# Shaping a minibinder against a secondary thiamine-phosphate synthase enzyme

The target is a secondary thiamine-phosphate synthase enzyme from Chloroflexota.

Target sequence: MDWLKDTLTFETRGKGMYLITKNIQELLTEWKVQEGQCTLFVPHTSASLALSECYDPDARADVEQFFERIAPENQSWHKHTLEGGDDSPSHMRAVISHNSLTIPIDQRKLSLGTWQGVYLFEHRQSPMLRKVLVRCLKVT

Starting binder: ERTYYALRFRRESPDDTSRDALIREARKELAPMLGESVSRTSPGELVAGDRRFVLVYPYALSDGTTDVNFREVPKDQ

Predicted structure:
């Protein structure tokens, strides 16, 4: 078994879900991983990860709108306001979503459902640099 | 370590899913991120100043929703 590591850095432009399945798969292909386990970790307080549908654009839009509704900007109870109106909600959105995912690898691919994608979930409006730590246990 | 430029945009012509059309739209999105004009040097490569980028893979949906990632190539490669 081998322990494989890399860091992927993404420049994002505004809030939303950014499909990164292919970026991860590219790395597994270069590492020649046939069977194993892939762990992703986002070391940021204002970005996160999601596994969600990648086929119907309305599905992605509904998830993004859901987060706008459950963690809205500029609420009267927000005390953390000096970093911009989207900063406190970005922390809340990151807290209630995933900072890590572990996905099996079978037959050289992430064992995702047919329409399941891996997303980097950006919660800030300004352009950001976001790291995704990749840790792979390669069985074969 | 790898650096990607993650682009999300909606194509003006959703029916045109050709690689040329996707890359043309992606160049328009990428130029403001880089602060440079962006030219295409091959079917899967872009250049902005002395920086080079390779297309990872476009993901284009029927309503024009598109995700595109470019990987920046180090200068000594």
């Amino acid at each position: 078994m081998d322990w494989l590591k890399d860091t992927l850095t993404f420049e994002t432009r505004g809030k939303g879900m950014y499909l990164i399945t292919k970026n991860i798969q590219e790395l597994l292909t270069e590492w020649k991983v046939q069977e194993g386990q892939c762990t992703l970790f986002v070391p940021h307080t204002s970005a996160s990860l999601a596994l969600s549908e990648c086929y119907d654009p309305d599905a992605r839009a509904d998830v993004e709108q859901f987060f706008e509704r459950i963690a809205p900007e500029n609420q009267s109870w927000h005390k953390h306001t000096l970093e911009g109106g989207d900063d406190s909600p970005s922390h809340m959105r990151a807290v209630i979503s995933h900072n890590s995912l572990t996905i099996p690898i079978d037959q050289r691919k992430l064992s995702l459902g047919t329409w399941q994608g891996v997303y980097l979930f950006e919660h800030r409006q300004s352009p950001m640099l976001r790291k995704v730590l990749v840790r792979c246990l390669k069985v074969t | 370590e790898r650096t990607y430029y993650a682009l999300r945009f909606r194509r003006e012509s959703p029916d045109d899913t050709s690689r040329d059309a996707l890359i043309r739209e992606a160049r328009k999105e990428l130029a403001p991120m880089l602060g440079e004009s962006v030219s295409r040097t091959s079917p899967g490569e872009l250049v902005a100043g002395d920086r080079r980028f390779v297309l990872v893979y476009p993901y284009a949906l029927s309503d024009g929703t598109t995700d595109v990632n470019f990987r920046e190539v180090p200068k000594d490669q």

Every structure and binding effect described here is computed, not measured.

## The rim and face of the binder's sheet

Round 1 changes the binder's methionine 33 to asparagine and arginine 71 to tyrosine. Binding to the target under these changes is predicted to be impaired. In the template, meaning the best design so far, Met33 reaches from a helix to target Glu11 and Arg13, while Arg71 on the fifth strand forms a salt bridge with target Glu26. Asparagine is shorter and more polar than methionine, and tyrosine has no positive charge, so either could be responsible. The variant cannot be placed reliably on the target, and both changes are dropped.

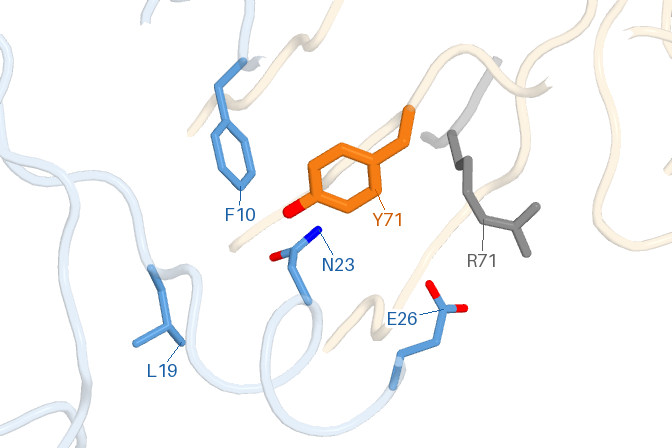
Arginine 71 to tyrosine, with the variant overlaid on the template's pose, showing the old side chain in gray, the new one in orange, and target Phe10, Leu19, Asn23 and Glu26 in blue. Only one of the repeated predictions is pictured each time, with dashes for its possible hydrogen bonds; the discussion ignores those that don't recur across predictions.

Round 2 changes tyrosine 5 to arginine and aspartate 67 to isoleucine. Our model suggests that this pair hinders recognition of the target. Binder Tyr5, on the first strand, rests against target Glu11. Binder Asp67, on the fifth, touches target Leu19 and pairs with target Arg60. Isoleucine cannot make that salt bridge, but no dependable complex emerges to show which change matters. The template stays.

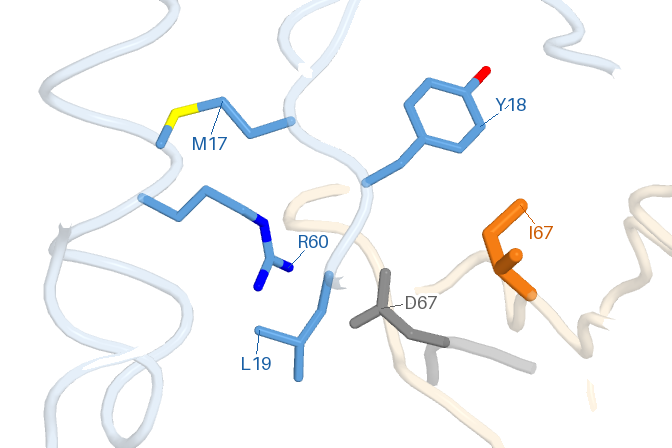
Aspartate 67 to isoleucine, beside target Met17, Tyr18, Leu19 and Arg60.

Round 3 changes glutamate 1 to methionine and tyrosine 4 to glutamine. Due to these changes, the predicted interaction is severely undermined. In the template, binder Glu1 meets target Asp6 and Thr7. Binder Tyr4 hydrogen-bonds backbone to backbone with target Thr9 and Glu11, joining strands of the two proteins. It also lies against target Leu8, Phe10 and Asn23 and hydrogen-bonds to target Glu26. Losing such a well-connected ring is a plausible cause, though the variant's contacts are uncertain. Neither change is kept.

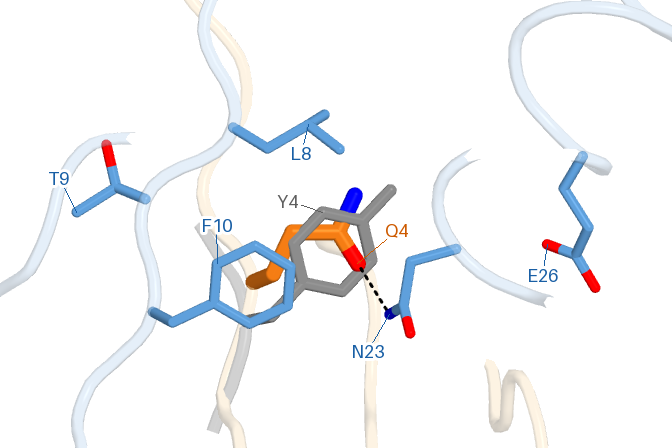
Tyrosine 4 to glutamine, among target Leu8, Phe10, Asn23 and Glu26.

Round 4 changes proline 58 to alanine. Assuming the binder acquires this change, the complex is expected to be much more stable. Neither residue makes a lasting contact with the target from this position on the fourth strand. Elsewhere, binder Glu1 gains a hydrogen bond to target Thr9, binder Arg2 loses its salt bridge to target Glu26, and binder Tyr59 leaves target Cys54. These shifts do not explain so large a gain. Proline lacks a backbone amide hydrogen and fits poorly in most strands, so alanine may let the binder form a more regular sheet. This variant becomes the template.

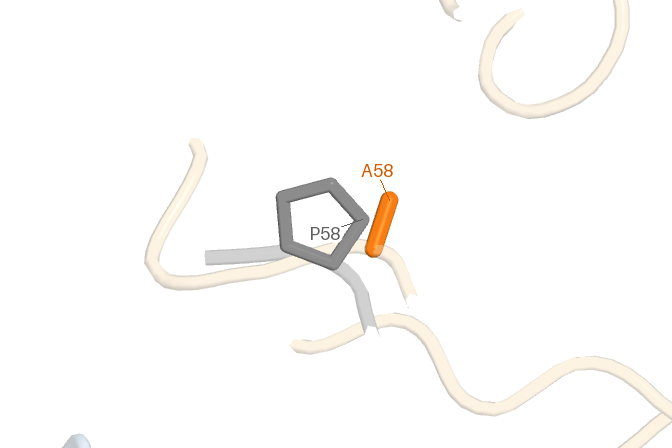
Proline 58 to alanine, with no target residue near enough to be drawn.

## The paired strands and the neighboring target helix

Round 5 changes glutamate 1 to arginine and tyrosine 4 to lysine. Predicted binding under this pair is greatly impaired. The template's Glu1 contacts target Asp6, Thr7 and Thr9, and its Tyr4 covers target Leu8 and Phe10. Lysine would bring a charge to that hydrophobic patch, but the variant has no trustworthy docked arrangement, and the two changes cannot be separated. Both are discarded.

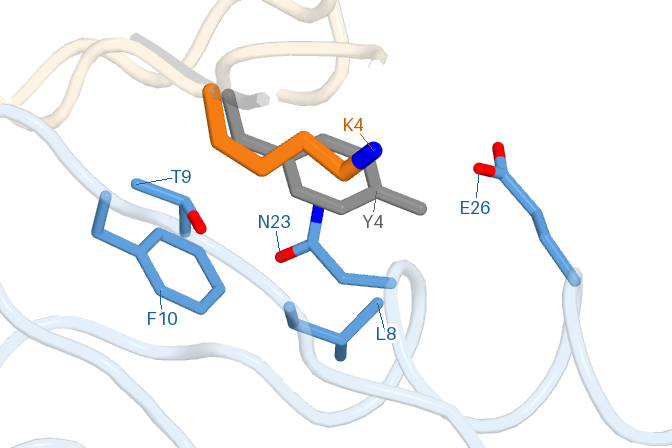
Tyrosine 4 to lysine, near target Leu8, Phe10, Asn23 and Glu26.

Round 6 changes only tyrosine 4 to asparagine. Our model suggests that this strongly hinders recognition of the target. Binder Asn4 keeps the strand pairing, still touches target Phe10, and adds hydrogen bonds to target Asn23 and the backbone of target Thr9. However, it no longer reaches target Leu8 or Glu26. New polar bonds apparently cannot replace the ring's coverage and reach, a reading that also fits the glutamine and lysine variants. Tyr4 stays.

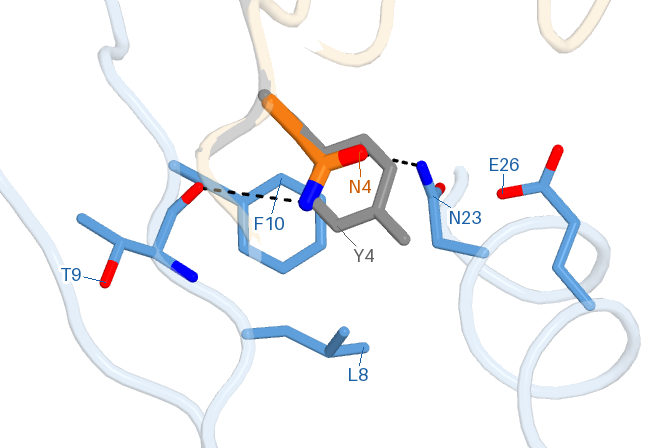
Tyrosine 4 to asparagine, with target Leu8, Thr9, Phe10, Asn23 and Glu26.

Round 7 changes arginine 2 to tryptophan and threonine 65 to tryptophan. Due to these changes, the modelled interaction is undermined. Binder Arg2, on the first strand, forms salt bridges with target Asp6 and Glu30. Tryptophan retains the backbone pairing, hydrogen-bonds to target Asp6 and spreads over target Leu8, Leu27 and Glu30, but it balances neither negative charge. On the fifth strand, binder Thr65 only grazes target Pro57 and Arg60, and its replacement finds no consistent partner. The lost salt bridges are a likely cost, although this round cannot isolate them. The template is unchanged.

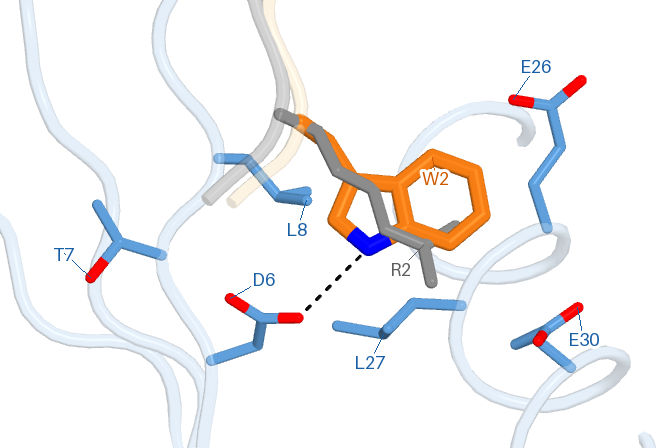
Arginine 2 to tryptophan, facing target Asp6, Leu8, Leu27 and Glu30.

Round 8 changes tyrosine 5 to glutamate and asparagine 69 to leucine. If the binder acquires both, the complex is predicted to be far less stable. The template's Tyr5 leans on target Glu11, and its Asn69, on the fifth strand, hydrogen-bonds to target Asn23. The new glutamate could repel its acidic neighbor, and a leucine side chain cannot hydrogen-bond. Both explanations are tentative because the variant's position is unresolved. Neither change is carried forward.

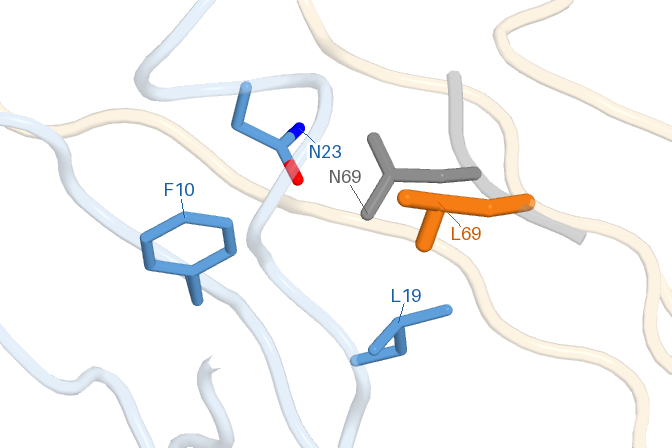
Asparagine 69 to leucine, overlaid on the template's pose, near target Phe10, Leu19 and Asn23.

Round 9 changes arginine 2 to tyrosine. Computed binding under this change is impaired. Binder Tyr2 preserves the backbone bonds to target Thr7 and Thr9 and the contact with target Leu8. The salt bridges to target Asp6 and Glu30 give way to a hydrogen bond with the latter. Since this change comes alone, it points more directly to the value of a positive charge here. Arg2 remains.

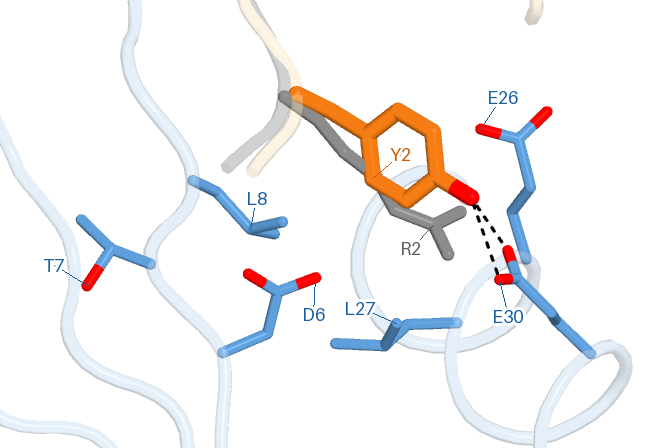
Arginine 2 to tyrosine, beside target Asp6, Leu8 and Glu30.

Round 10 changes valine 56 to glutamine. Our model suggests that this greatly hinders recognition of the target. Binder Val56, on the fourth strand, sits against Lys22 and Asn23 of the target helix, whereas glutamine merely brushes target Asn23 and Glu26. Binder Tyr57 also loses its packing against target Leu19, and binder Arg71 its salt bridge to target Glu26. A compact, nonpolar side chain may help seat this whole region. The template keeps valine.

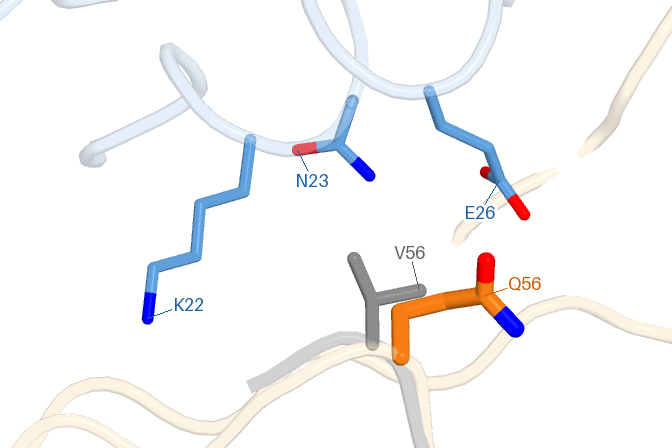
Valine 56 to glutamine, next to target Lys22, Asn23 and Glu26.

## Target Pro57 and the acidic sites

Round 11 changes leucine 61 to tyrosine. Due to this change, the predicted interaction is reinforced. Both residues reach from the fourth strand to target Pro57, and the only other difference is that binder Arg8 stops pressing against target Arg60. The contacts offer no clear explanation, though aromatic rings often stack well on proline and tyrosine is well suited to strands. The template now carries Ala58 and Tyr61.

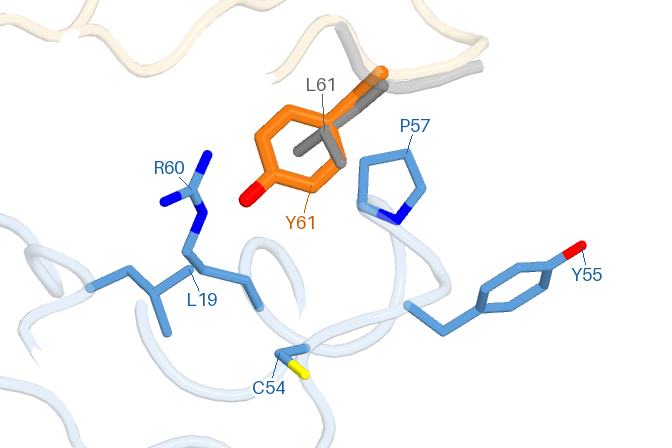
Leucine 61 to tyrosine, with target Cys54, Tyr55, Pro57 and Arg60.

Round 12 changes arginine 2 to leucine. Assuming the binder takes this change, the complex is expected to be less stable. Leucine maintains the strand pairing and the contact with target Leu8, and only the salt bridges to target Asp6 and Glu30 disappear. This clean comparison suggests that hydrophobic contact alone is not enough here. The change is dropped.

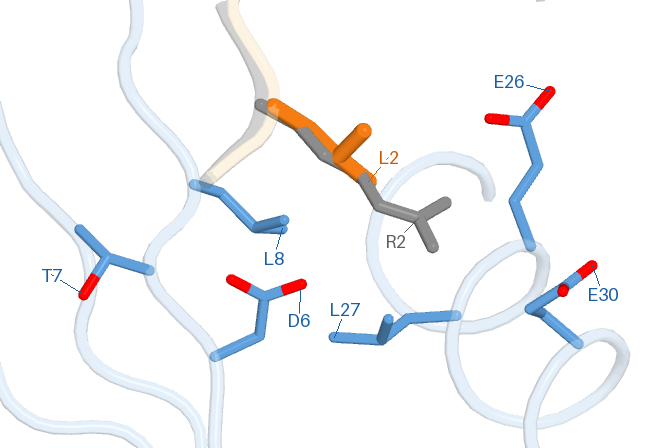
Arginine 2 to leucine, near target Asp6, Leu8 and Glu30.

Round 13 changes arginine 8 to glutamine and tyrosine 61 to isoleucine. Binding under this pair is predicted to be severely impaired. On the first strand, binder Gln8 keeps arginine's hydrogen bond to the backbone of target Met17 and its contact with target Tyr18. It removes a positive charge near target Arg60, but also forfeits the salt bridge to target Glu64. Binder Ile61 still touches target Pro57, while binder Asp63 no longer does. The missing salt bridge and the missing ring may both contribute, and the template stands.

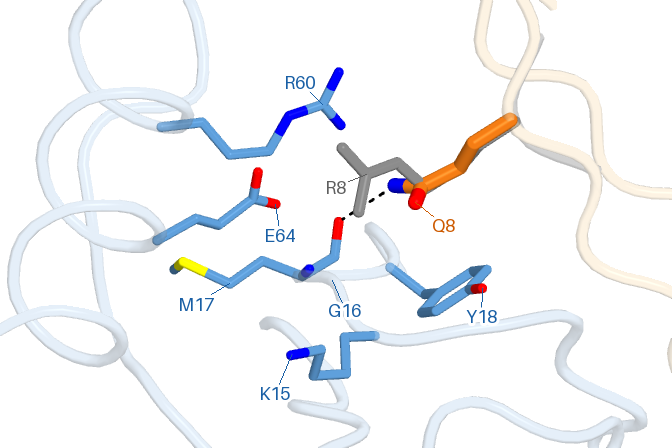
Arginine 8 to glutamine, among target Met17, Tyr18, Arg60 and Glu64.

## Along the binder's first and fourth strands

Round 14 changes valine 56 to isoleucine. Our model suggests that this has little effect on recognition of the target. Isoleucine stays against target Lys22 but leaves target Asn23, while binder Arg2 and Arg71 gain contacts with target Glu26. Unlike glutamine, it shares valine's nonpolar, beta-branched character, which probably explains the tolerance. With no clear gain, the template retains valine.

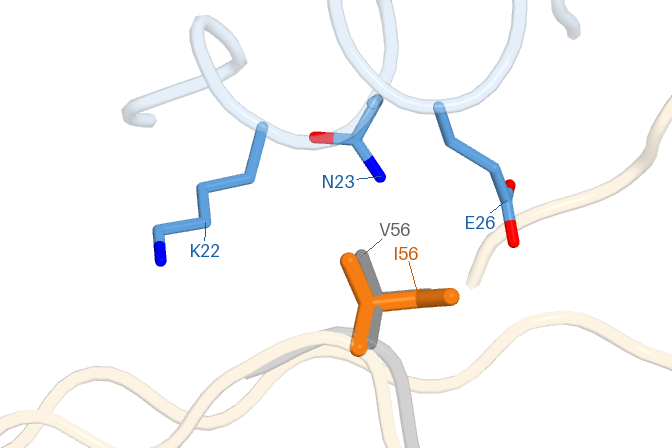
Valine 56 to isoleucine, beside target Lys22, Asn23 and Glu26.

Round 15 changes tyrosine 57 to valine. Due to this change, the computed interaction is undermined. Binder Tyr57 lies across target Leu19 and Lys22 and hydrogen-bonds to the backbone of the former. Valine hardly reaches either and appears too small for the site. New polar contacts from binder Arg2 and Arg8 do not make up the difference, and the change is discarded.

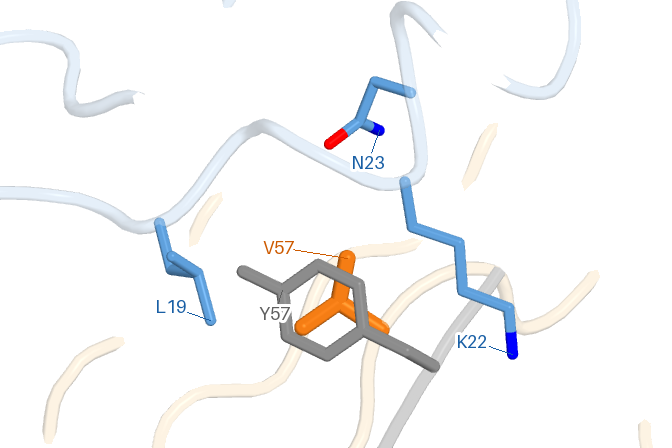
Tyrosine 57 to valine, facing target Leu19, Lys22 and Asn23.

Round 16 changes arginine 2 to phenylalanine. Should the binder acquire it, the complex is predicted to be less stable. Binder Phe2 keeps only the backbone pairing with target Thr9, giving up the salt bridges and the contacts with target Thr7 and Leu8. Like tryptophan, tyrosine and leucine, it offers no charge to an acidic site, which is plausibly their shared weakness. Arg2 stays.

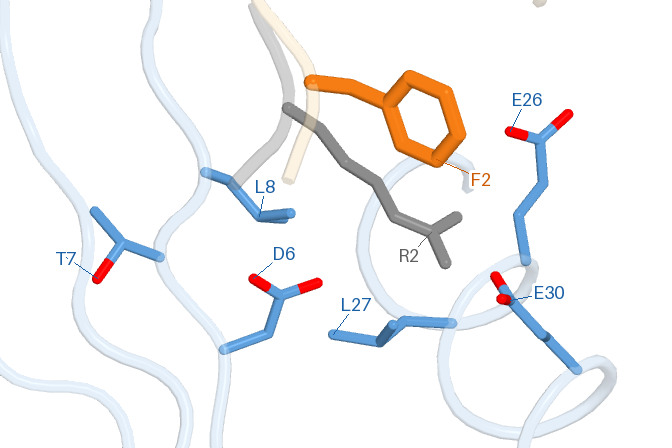
Arginine 2 to phenylalanine, with target Asp6, Thr7, Leu8 and Glu30.

Round 17 changes alanine 6 to lysine. Modelled binding under this change is greatly impaired. Binder Ala6 pairs with the backbone of target Glu11 and touches target Tyr18. Lysine keeps both contacts, reaches target Phe10, and hydrogen-bonds to target Asn23 and the backbone of target Leu19. Meanwhile, binder Val56 loses hold of target Lys22 and Asn23. Extra contacts can mislead: burying a long, charged side chain probably costs more than they return and may crowd the interface. The template keeps alanine.

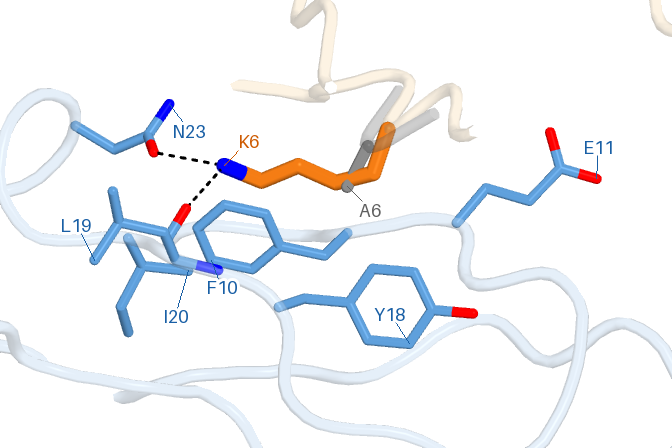
Alanine 6 to lysine, among target Phe10, Tyr18, Leu19 and Asn23.

Round 18 changes tyrosine 5 to asparagine and arginine 8 to glutamine. Our model suggests that the pair hinders recognition of the target. Binder Asn5 touches target Glu11 as tyrosine does, though binder Met33 no longer reaches it. Binder Gln8 again holds target Met17 and Tyr18 without bridging to target Glu64. That recurring loss suggests the salt bridge matters, but position 8 has not been changed alone. Neither change is kept.

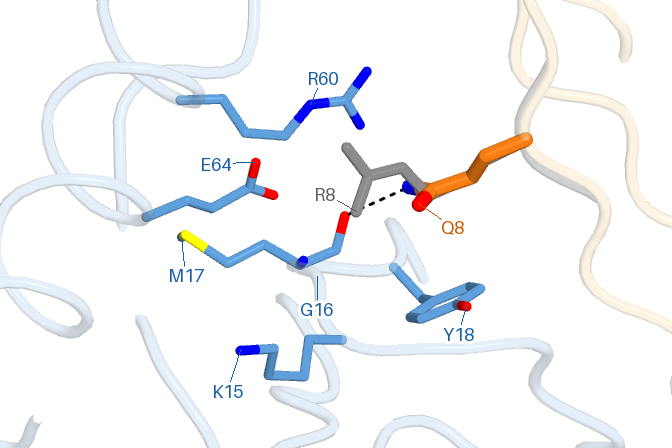
Arginine 8 to glutamine, near target Lys15, Met17, Tyr18 and Glu64.

Round 19 changes threonine 3 to arginine and tyrosine 57 to phenylalanine. Due to these changes, the interaction is predicted to be reinforced. Binder Thr3 only skims target Thr9, whereas arginine forms a salt bridge with target Glu11. Binder Phe57 gives up tyrosine's hydrogen bond but, unlike valine, still covers target Leu19 and Lys22. The ring therefore seems more important than the hydroxyl, although neither change can be credited separately. Both enter the template.

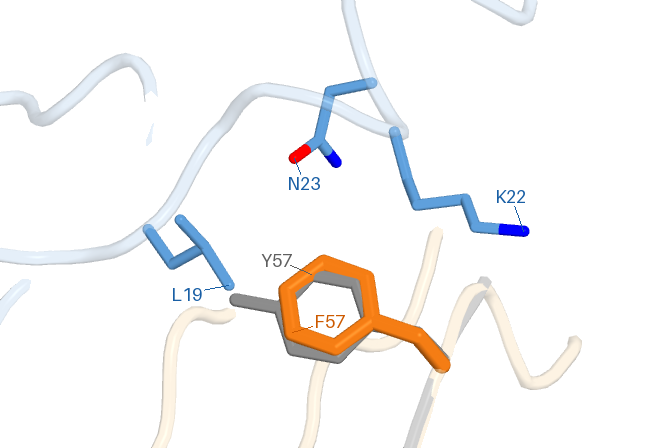
Tyrosine 57 to phenylalanine, beside target Leu19, Lys22 and Asn23.

## The whole interface

The best design overall combines threonine 3 to arginine, tyrosine 57 to phenylalanine, proline 58 to alanine and leucine 61 to tyrosine. It is predicted to bind far better than the starting design, and its interface is modelled with confidence.

Final binder: ERRYYALRFRRESPDDTSRDALIREARKELAPMLGESVSRTSPGELVAGDRRFVLVFAYAYSDGTTDVNFREVPKDQ

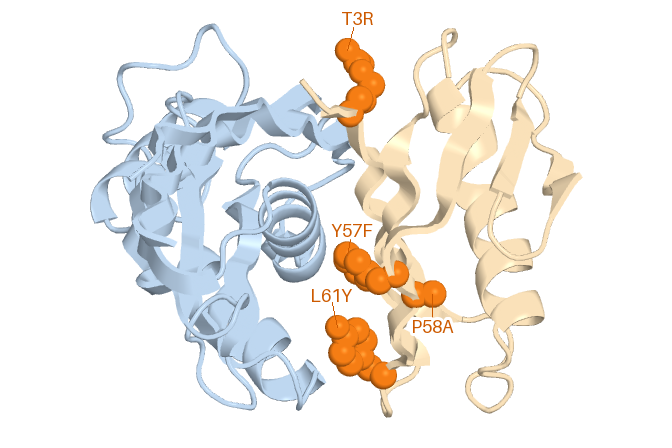
The final complex, with the target in pale blue, the binder in pale orange and the side chains that differ from the start as orange spheres.

The predictions favor a binder whose first strand pairs with the target strand from Thr7 to Glu11. Along it, they favor tyrosine at binder position 4, covering target Leu8 and Phe10, and a small residue at position 6. Arginine is preferred at position 2, facing target Asp6 and Glu30. Less directly, paired changes support arginines at positions 3 and 8, facing target Glu11 and Glu64.

On the binder's fourth strand, the predictions favor valine or isoleucine at 56, an aromatic ring at 57 over target Leu19 and Lys22, alanine at 58, and tyrosine at 61 against target Pro57. Binder Asp67, Asn69 and Arg71 supply polar partners for target Arg60, Asn23 and Glu26, though none is tested alone.

The predictions disfavor a neutral residue at binder position 2, a polar nonaromatic one at 4, lysine at 6, glutamine at 56, a short side chain at 57 and proline at 58.